# Mutating a minibinder against a RelE/StbE toxin

The target is a RelE/StbE family mRNA interferase toxin from a type II toxin-antitoxin system of *Mergibacter septicus*. The binding site spans helices and neighboring strands, mixing hydrophobic and polar side chains.

Target sequence: MKNESNKVQNYVLSKRFKKDITNLSKSHPEILISKRFTEVFNLLINGKPLPEIYKDHALSGNMQGIRDCHIYNDLILLYEIKEDVISFIRLGSHSELFD

Starting minibinder, 83 residues: NKNKKKRKFTKEDVKELLKIFDFYPEKEIEEIIDKYLKDKDGKESLKEFIKEIKKFKKVTPKGQKFVLDILLLVAKENLKKLQ

The binder engages mainly through helix 2, near target Ile33 and Thr38, and helix 5, which reaches from target Tyr11 to Lys26. All structures and binding effects here are computed, so they are plausible estimates rather than measurements. Each trial mutates the best design so far, called the template, which changes only when a variant improves on it.

## Trial 1

In helix 5, p.Asp69Glu is predicted to be deleterious. Aspartate hydrogen-bonds to target Tyr11, whereas the glutamate variant cannot be placed reliably. With charge conserved, the extra length may spoil the bond's geometry.

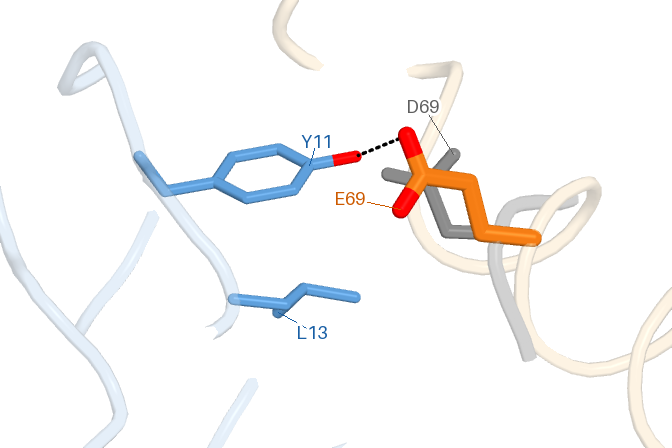
The p.Asp69Glu site with target Tyr11 and Leu13; close-ups show old side chains gray, new ones orange and target residues blue. Only one of the repeated predictions is pictured each time, with dashes for its possible hydrogen bonds; the text goes by what most predictions agree on, which may be fewer bonds.

## Trial 2

Together, p.Glu16Asp, p.Lys65Arg and p.Glu77Ala are predicted to be neutral. Position 16 loses target Ile33, position 65 still grazes target Tyr11, and alanine gives up the salt bridge to target Lys26. The lost contacts seem dispensable in this combination.

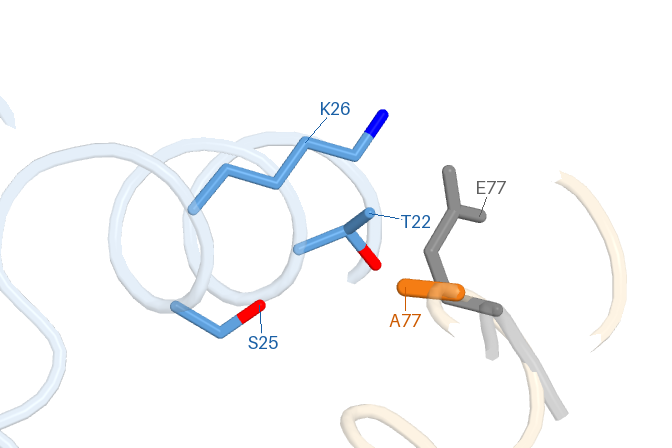
The p.Glu77Ala site with target Thr22, Ser25 and Lys26.

## Trial 3

The pair p.Ile70Arg and p.Leu73Glu is computed to be strongly unfavorable. Both original helix 5 residues rest against target Ile21, and the leucine also meets target Lys18. No dependable binding mode remains, probably because charges suit this hydrophobic patch poorly.

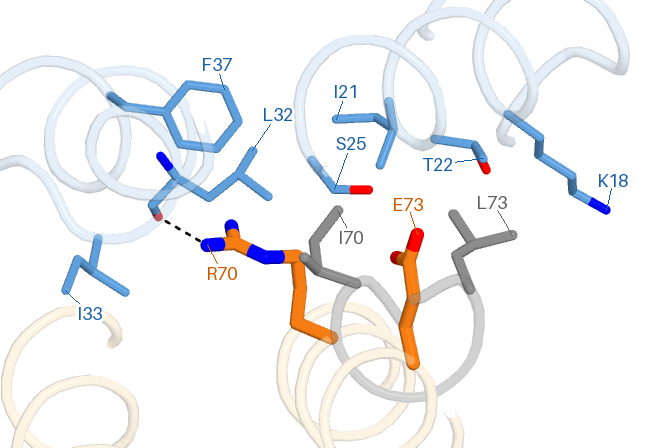
Mutations p.Ile70Arg and p.Leu73Glu amid target Lys18, Ile21, Leu32 and Phe37.

## Trial 4

The mutation p.Gly63Gln makes little predicted difference. Faint contacts with target Val8 and Ile45 give way to one with Asn46. Nearby, binder Lys65 gains a backbone hydrogen bond to target Tyr11 while binder Lys62 loses target Val8 and Asn10, changes that may cancel.

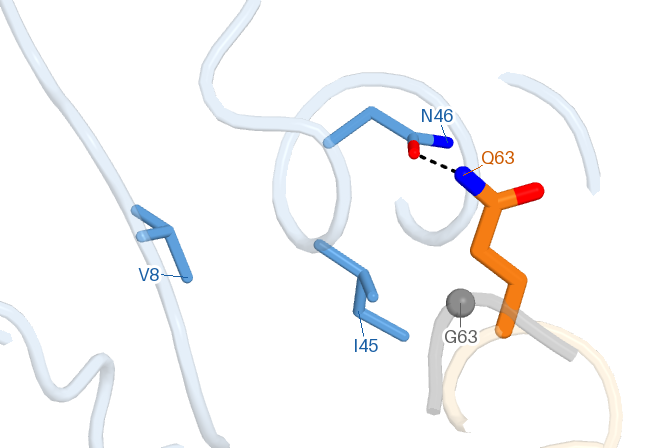
The p.Gly63Gln site with target Val8, Ile45 and Asn46.

## Trial 5

Combining p.Arg7Lys and p.Leu73Lys gives a much poorer predicted binder. The loop arginine originally meets target Pro29, and the leucine target Lys18 and Ile21; the variant's placement is uncertain. A positive charge beside target Lys18 is a plausible cause, though not isolated.

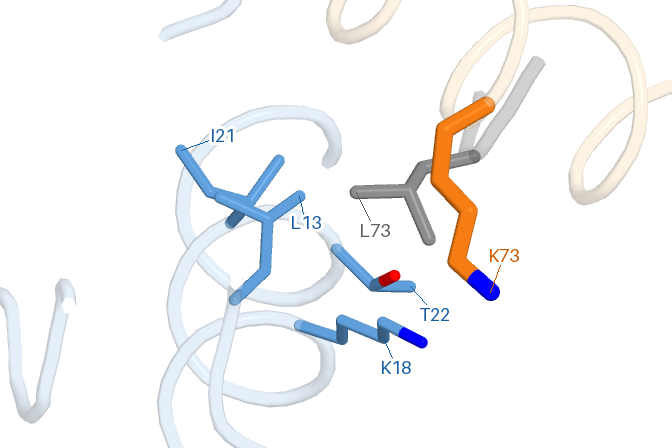
The p.Leu73Lys site with target Leu13, Lys18, Ile21 and Thr22.

## Trial 6

Jointly, p.Lys65Leu, p.Asp69Arg and p.Lys81Arg are predicted to be highly deleterious. The original lysines only brush the target, but the aspartate bonds to target Tyr11. Reversing its charge and adding bulk may explain why no trustworthy complex emerges.

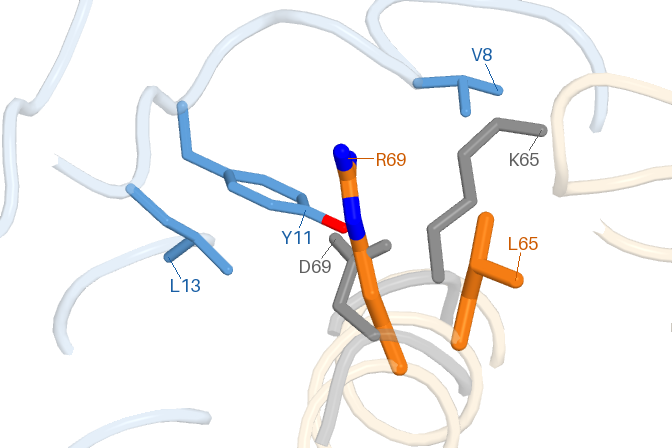
Mutations p.Asp69Arg and p.Lys65Leu near target Val8, Tyr11 and Leu13.

## Trial 7

With p.Leu17Trp and p.Lys81Arg, predicted binding is essentially unchanged. Tryptophan keeps the helix 2 contact with target Ile33 and adds a hydrogen bond to the target Leu32 backbone, without evident benefit. Position 81 still only skims target Lys26.

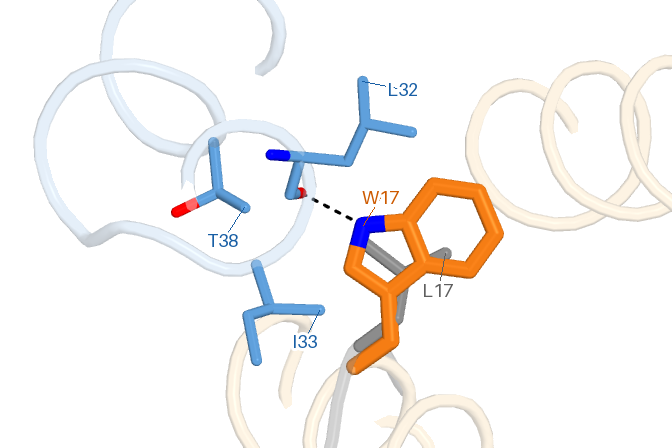
The p.Leu17Trp site with target Leu32, Ile33 and Thr38.

## Trial 8

The pair p.Lys19Arg and p.Lys62Leu is predicted to be beneficial. Position 19 has no stable target contact either way. Leucine forfeits a hydrogen bond to target Asn10 but lies along target Val8 through Tyr11 and against Ile45. Binder Lys65 gains a backbone hydrogen bond to target Tyr11, while binder Val74 loosens from target Ser25. Broader nonpolar contact probably helps, and both mutations enter the template.

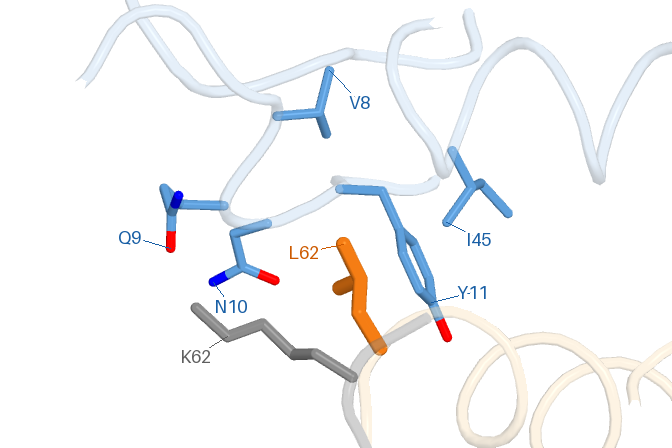
The p.Lys62Leu site with target Val8, Gln9, Asn10, Tyr11 and Ile45.

## Trial 9

On its own, p.Val74Ala is computed to be unfavorable. Valine lightly touches target Ser25, and alanine loses even that. So small a contact does not fully explain the result.

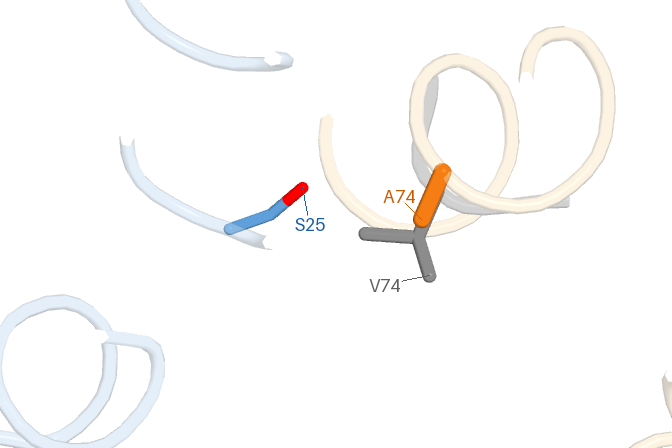
The p.Val74Ala site beside target Ser25.

## Trial 10

A variant carrying p.Leu17Phe, p.Phe21Met and p.Glu77Asp is a poorer predicted binder. Position 17 adds target Leu32 to its Ile33 contact, methionine keeps target Thr38 but loses Asn42, and aspartate retains the salt bridge to target Lys26 with less packing. Losing the ring at 21 or reach at 77 could be responsible.

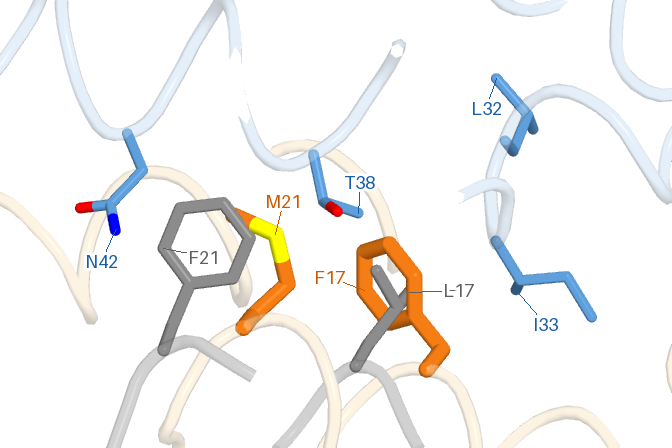
Mutations p.Leu17Phe and p.Phe21Met near target Leu32, Ile33, Thr38 and Asn42.

## Trial 11

Together, p.Asp13Gln, p.Ile20Ser and p.Gly63Arg are computed to be favorable. Position 13 releases target Ile33, serine stays against target Thr38, and arginine reaches target Asn46 with a hydrogen bond. Binder Val74 and Lys81 also settle against target Ser25 and Lys26, respectively. The new bond may contribute, but the effects cannot be separated. All three mutations are carried forward.

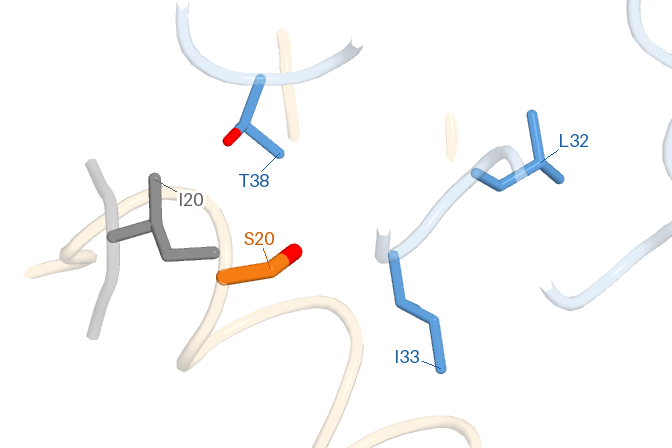
The p.Ile20Ser site with target Leu32, Ile33 and Thr38.

## Trial 12

On its own, p.Leu17Phe yields a better predicted binder and joins the template. Both side chains contact target Ile33, so the reason is unclear, although a ring may cover that hydrophobic residue better. This suggests that its companion mutations account for the decline in trial 10.

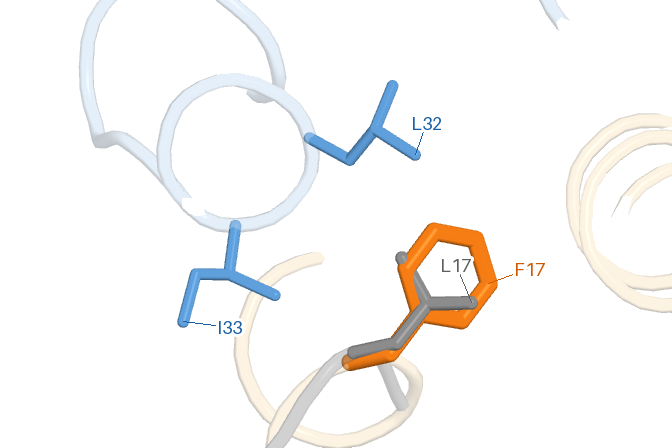
The p.Leu17Phe site with target Leu32 and Ile33.

## Trial 13

The set p.Glu16Arg, p.Phe17Asn and p.Leu62Val is predicted to be strongly deleterious. Arginine loses target Ile33, asparagine puts a polar group against it, and valine keeps target Asn10 but loses Gln9 and Tyr11. The binder shifts, its Phe9 gaining target Pro29 and Ile33 as its Phe21 leaves target Phe37. Reduced hydrophobic coverage by both helices is a likely explanation.

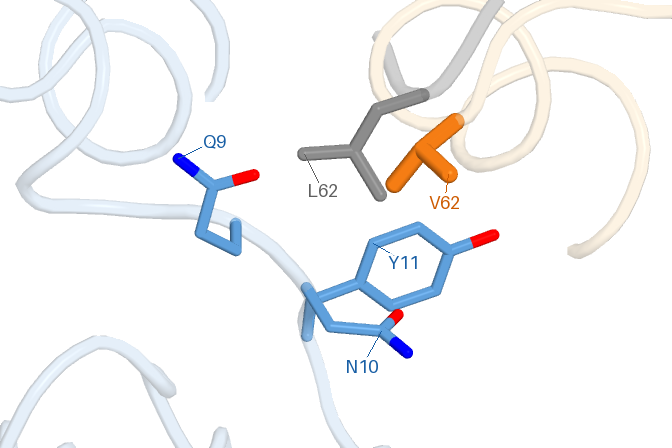
The p.Leu62Val site with target Gln9, Asn10 and Tyr11.

## Trial 14

Combining p.Arg63Phe, p.Phe66Ala and p.Ile70Val is computed to be very unfavorable. Binder Phe66 nestles among target Tyr11, Leu13, Phe41, Ile45 and Phe88; alanine loses Leu13, Phe88 and the backbone bond to Tyr11. Position 63 loses its hydrogen bond to target Asn46, and position 70 trades target Ile21 for Phe41. The underfilled pocket may matter most.

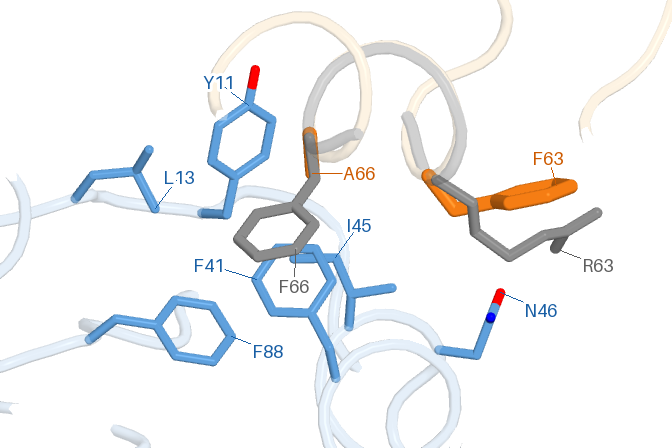
Mutations p.Phe66Ala and p.Arg63Phe amid target Tyr11, Leu13, Phe41, Ile45, Asn46 and Phe88.

## Trial 15

With p.Phe17Trp and p.Ile70Val, the design is a poorer predicted binder. Tryptophan bonds to the target Leu32 backbone, but binder Glu16 and Ser20 leave target Ile33, and the serine loses its backbone bond to target Thr38. Valine scarcely reaches target Ile21. Crowding at one position and underfilling at the other may both contribute.

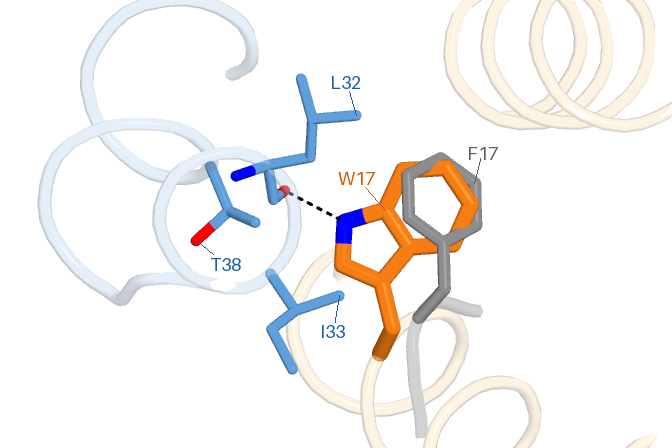
The p.Phe17Trp site with target Leu32, Ile33 and Thr38.

## Trial 16

Jointly, p.Glu16Met, p.Ile70Lys and p.Glu77Ala are predicted to be severely deleterious. The original residues contact target Ile33, Ile21, Thr22 and Lys26, but the variant has no reliable placement. Since trial 2 tolerates alanine at 77 and a lost contact at 16, suspicion falls on burying a charge at 70.

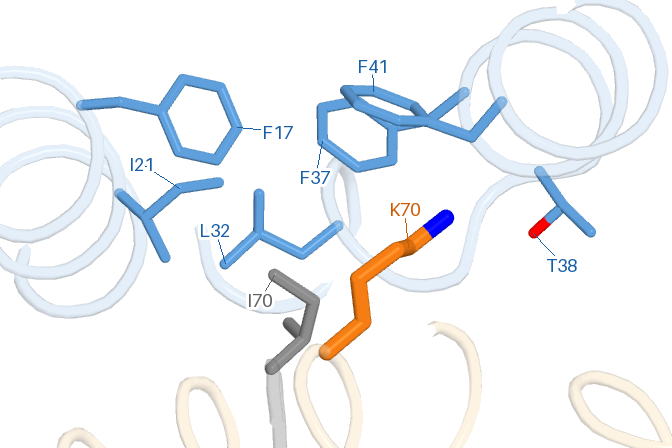
The p.Ile70Lys site amid the target's Phe17, Ile21, Phe37 and Phe41.

## Trial 17

The set p.Phe21Gln, p.Arg63Ile and p.Glu77Asn is computed to be unfavorable. Glutamine hydrogen-bonds to target Thr38 and the Leu32 backbone but abandons Phe37 and Asn42. The bond to target Asn46 disappears, and target Lys26 loses both its salt bridge and its contact with binder Lys81. The new bonds apparently cannot compensate.

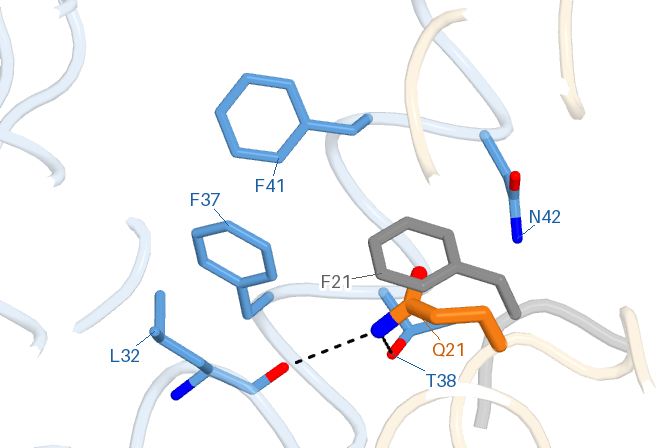
The p.Phe21Gln site with target Leu32, Phe37, Thr38 and Asn42.

## Trial 18

Introducing p.Ser20Val, p.Val74Ile and p.Lys81Arg gives a poorer predicted binder. Isoleucine adds target Leu32 to its Ser25 contact, but position 20 loses its backbone bond to target Thr38, position 81 loosens from target Lys26, and binder Glu16 leaves target Ile33. These losses seem to outweigh the added packing.

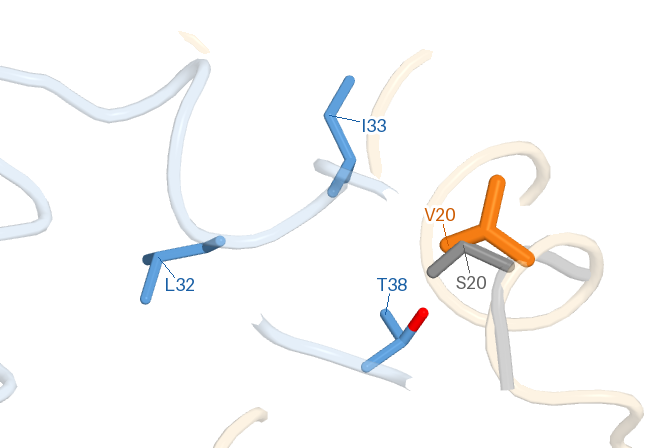
The p.Ser20Val site with target Leu32, Ile33 and Thr38.

## The final design

The template from trial 12 is the best overall and a far better predicted binder than the starting design. It carries p.Asp13Gln, p.Leu17Phe, p.Lys19Arg, p.Ile20Ser, p.Lys62Leu and p.Gly63Arg.

Final sequence: NKNKKKRKFTKEQVKEFLRSFDFYPEKEIEEIIDKYLKDKDGKESLKEFIKEIKKFKKVTPLRQKFVLDILLLVAKENLKKLQ

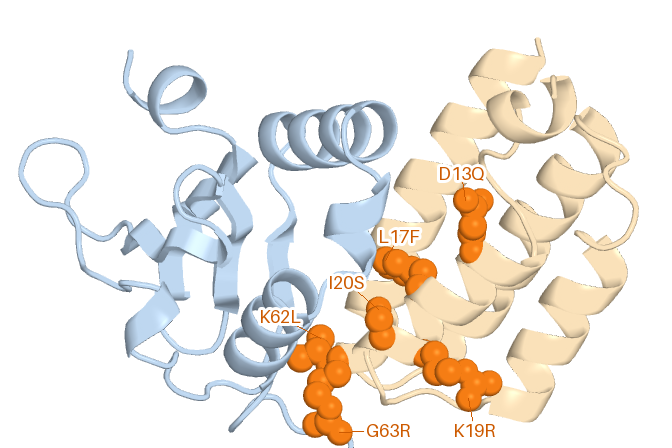
The final complex, with the target pale blue, the binder pale orange and side chains that differ from the start as orange spheres.

## What this target wants from a binder

On binder helix 5, the predictions favor a hydrophobic face: leucine at 62 along target Gln9 to Tyr11, phenylalanine at 66 in the pocket around target Phe41, and isoleucine at 70 and leucine at 73 over target Ile21. Valine is preferred to alanine at 74. Polar support comes from a short aspartate at 69 bonding to target Tyr11 and probably arginine at 63 bonding to target Asn46.

On helix 2, they favor phenylalanine at 17 against target Ile33. Phenylalanine at 21 and serine at 20 also appear to suit target Phe37 and Thr38, although, like most of these preferences, they rest on combined mutations.

The changes to avoid are charges at 70 or 73, longer side chains at 69, and smaller or polar replacements for the hydrophobic anchors. An extra hydrogen bond does not ensure better predicted binding, especially when existing packing is lost.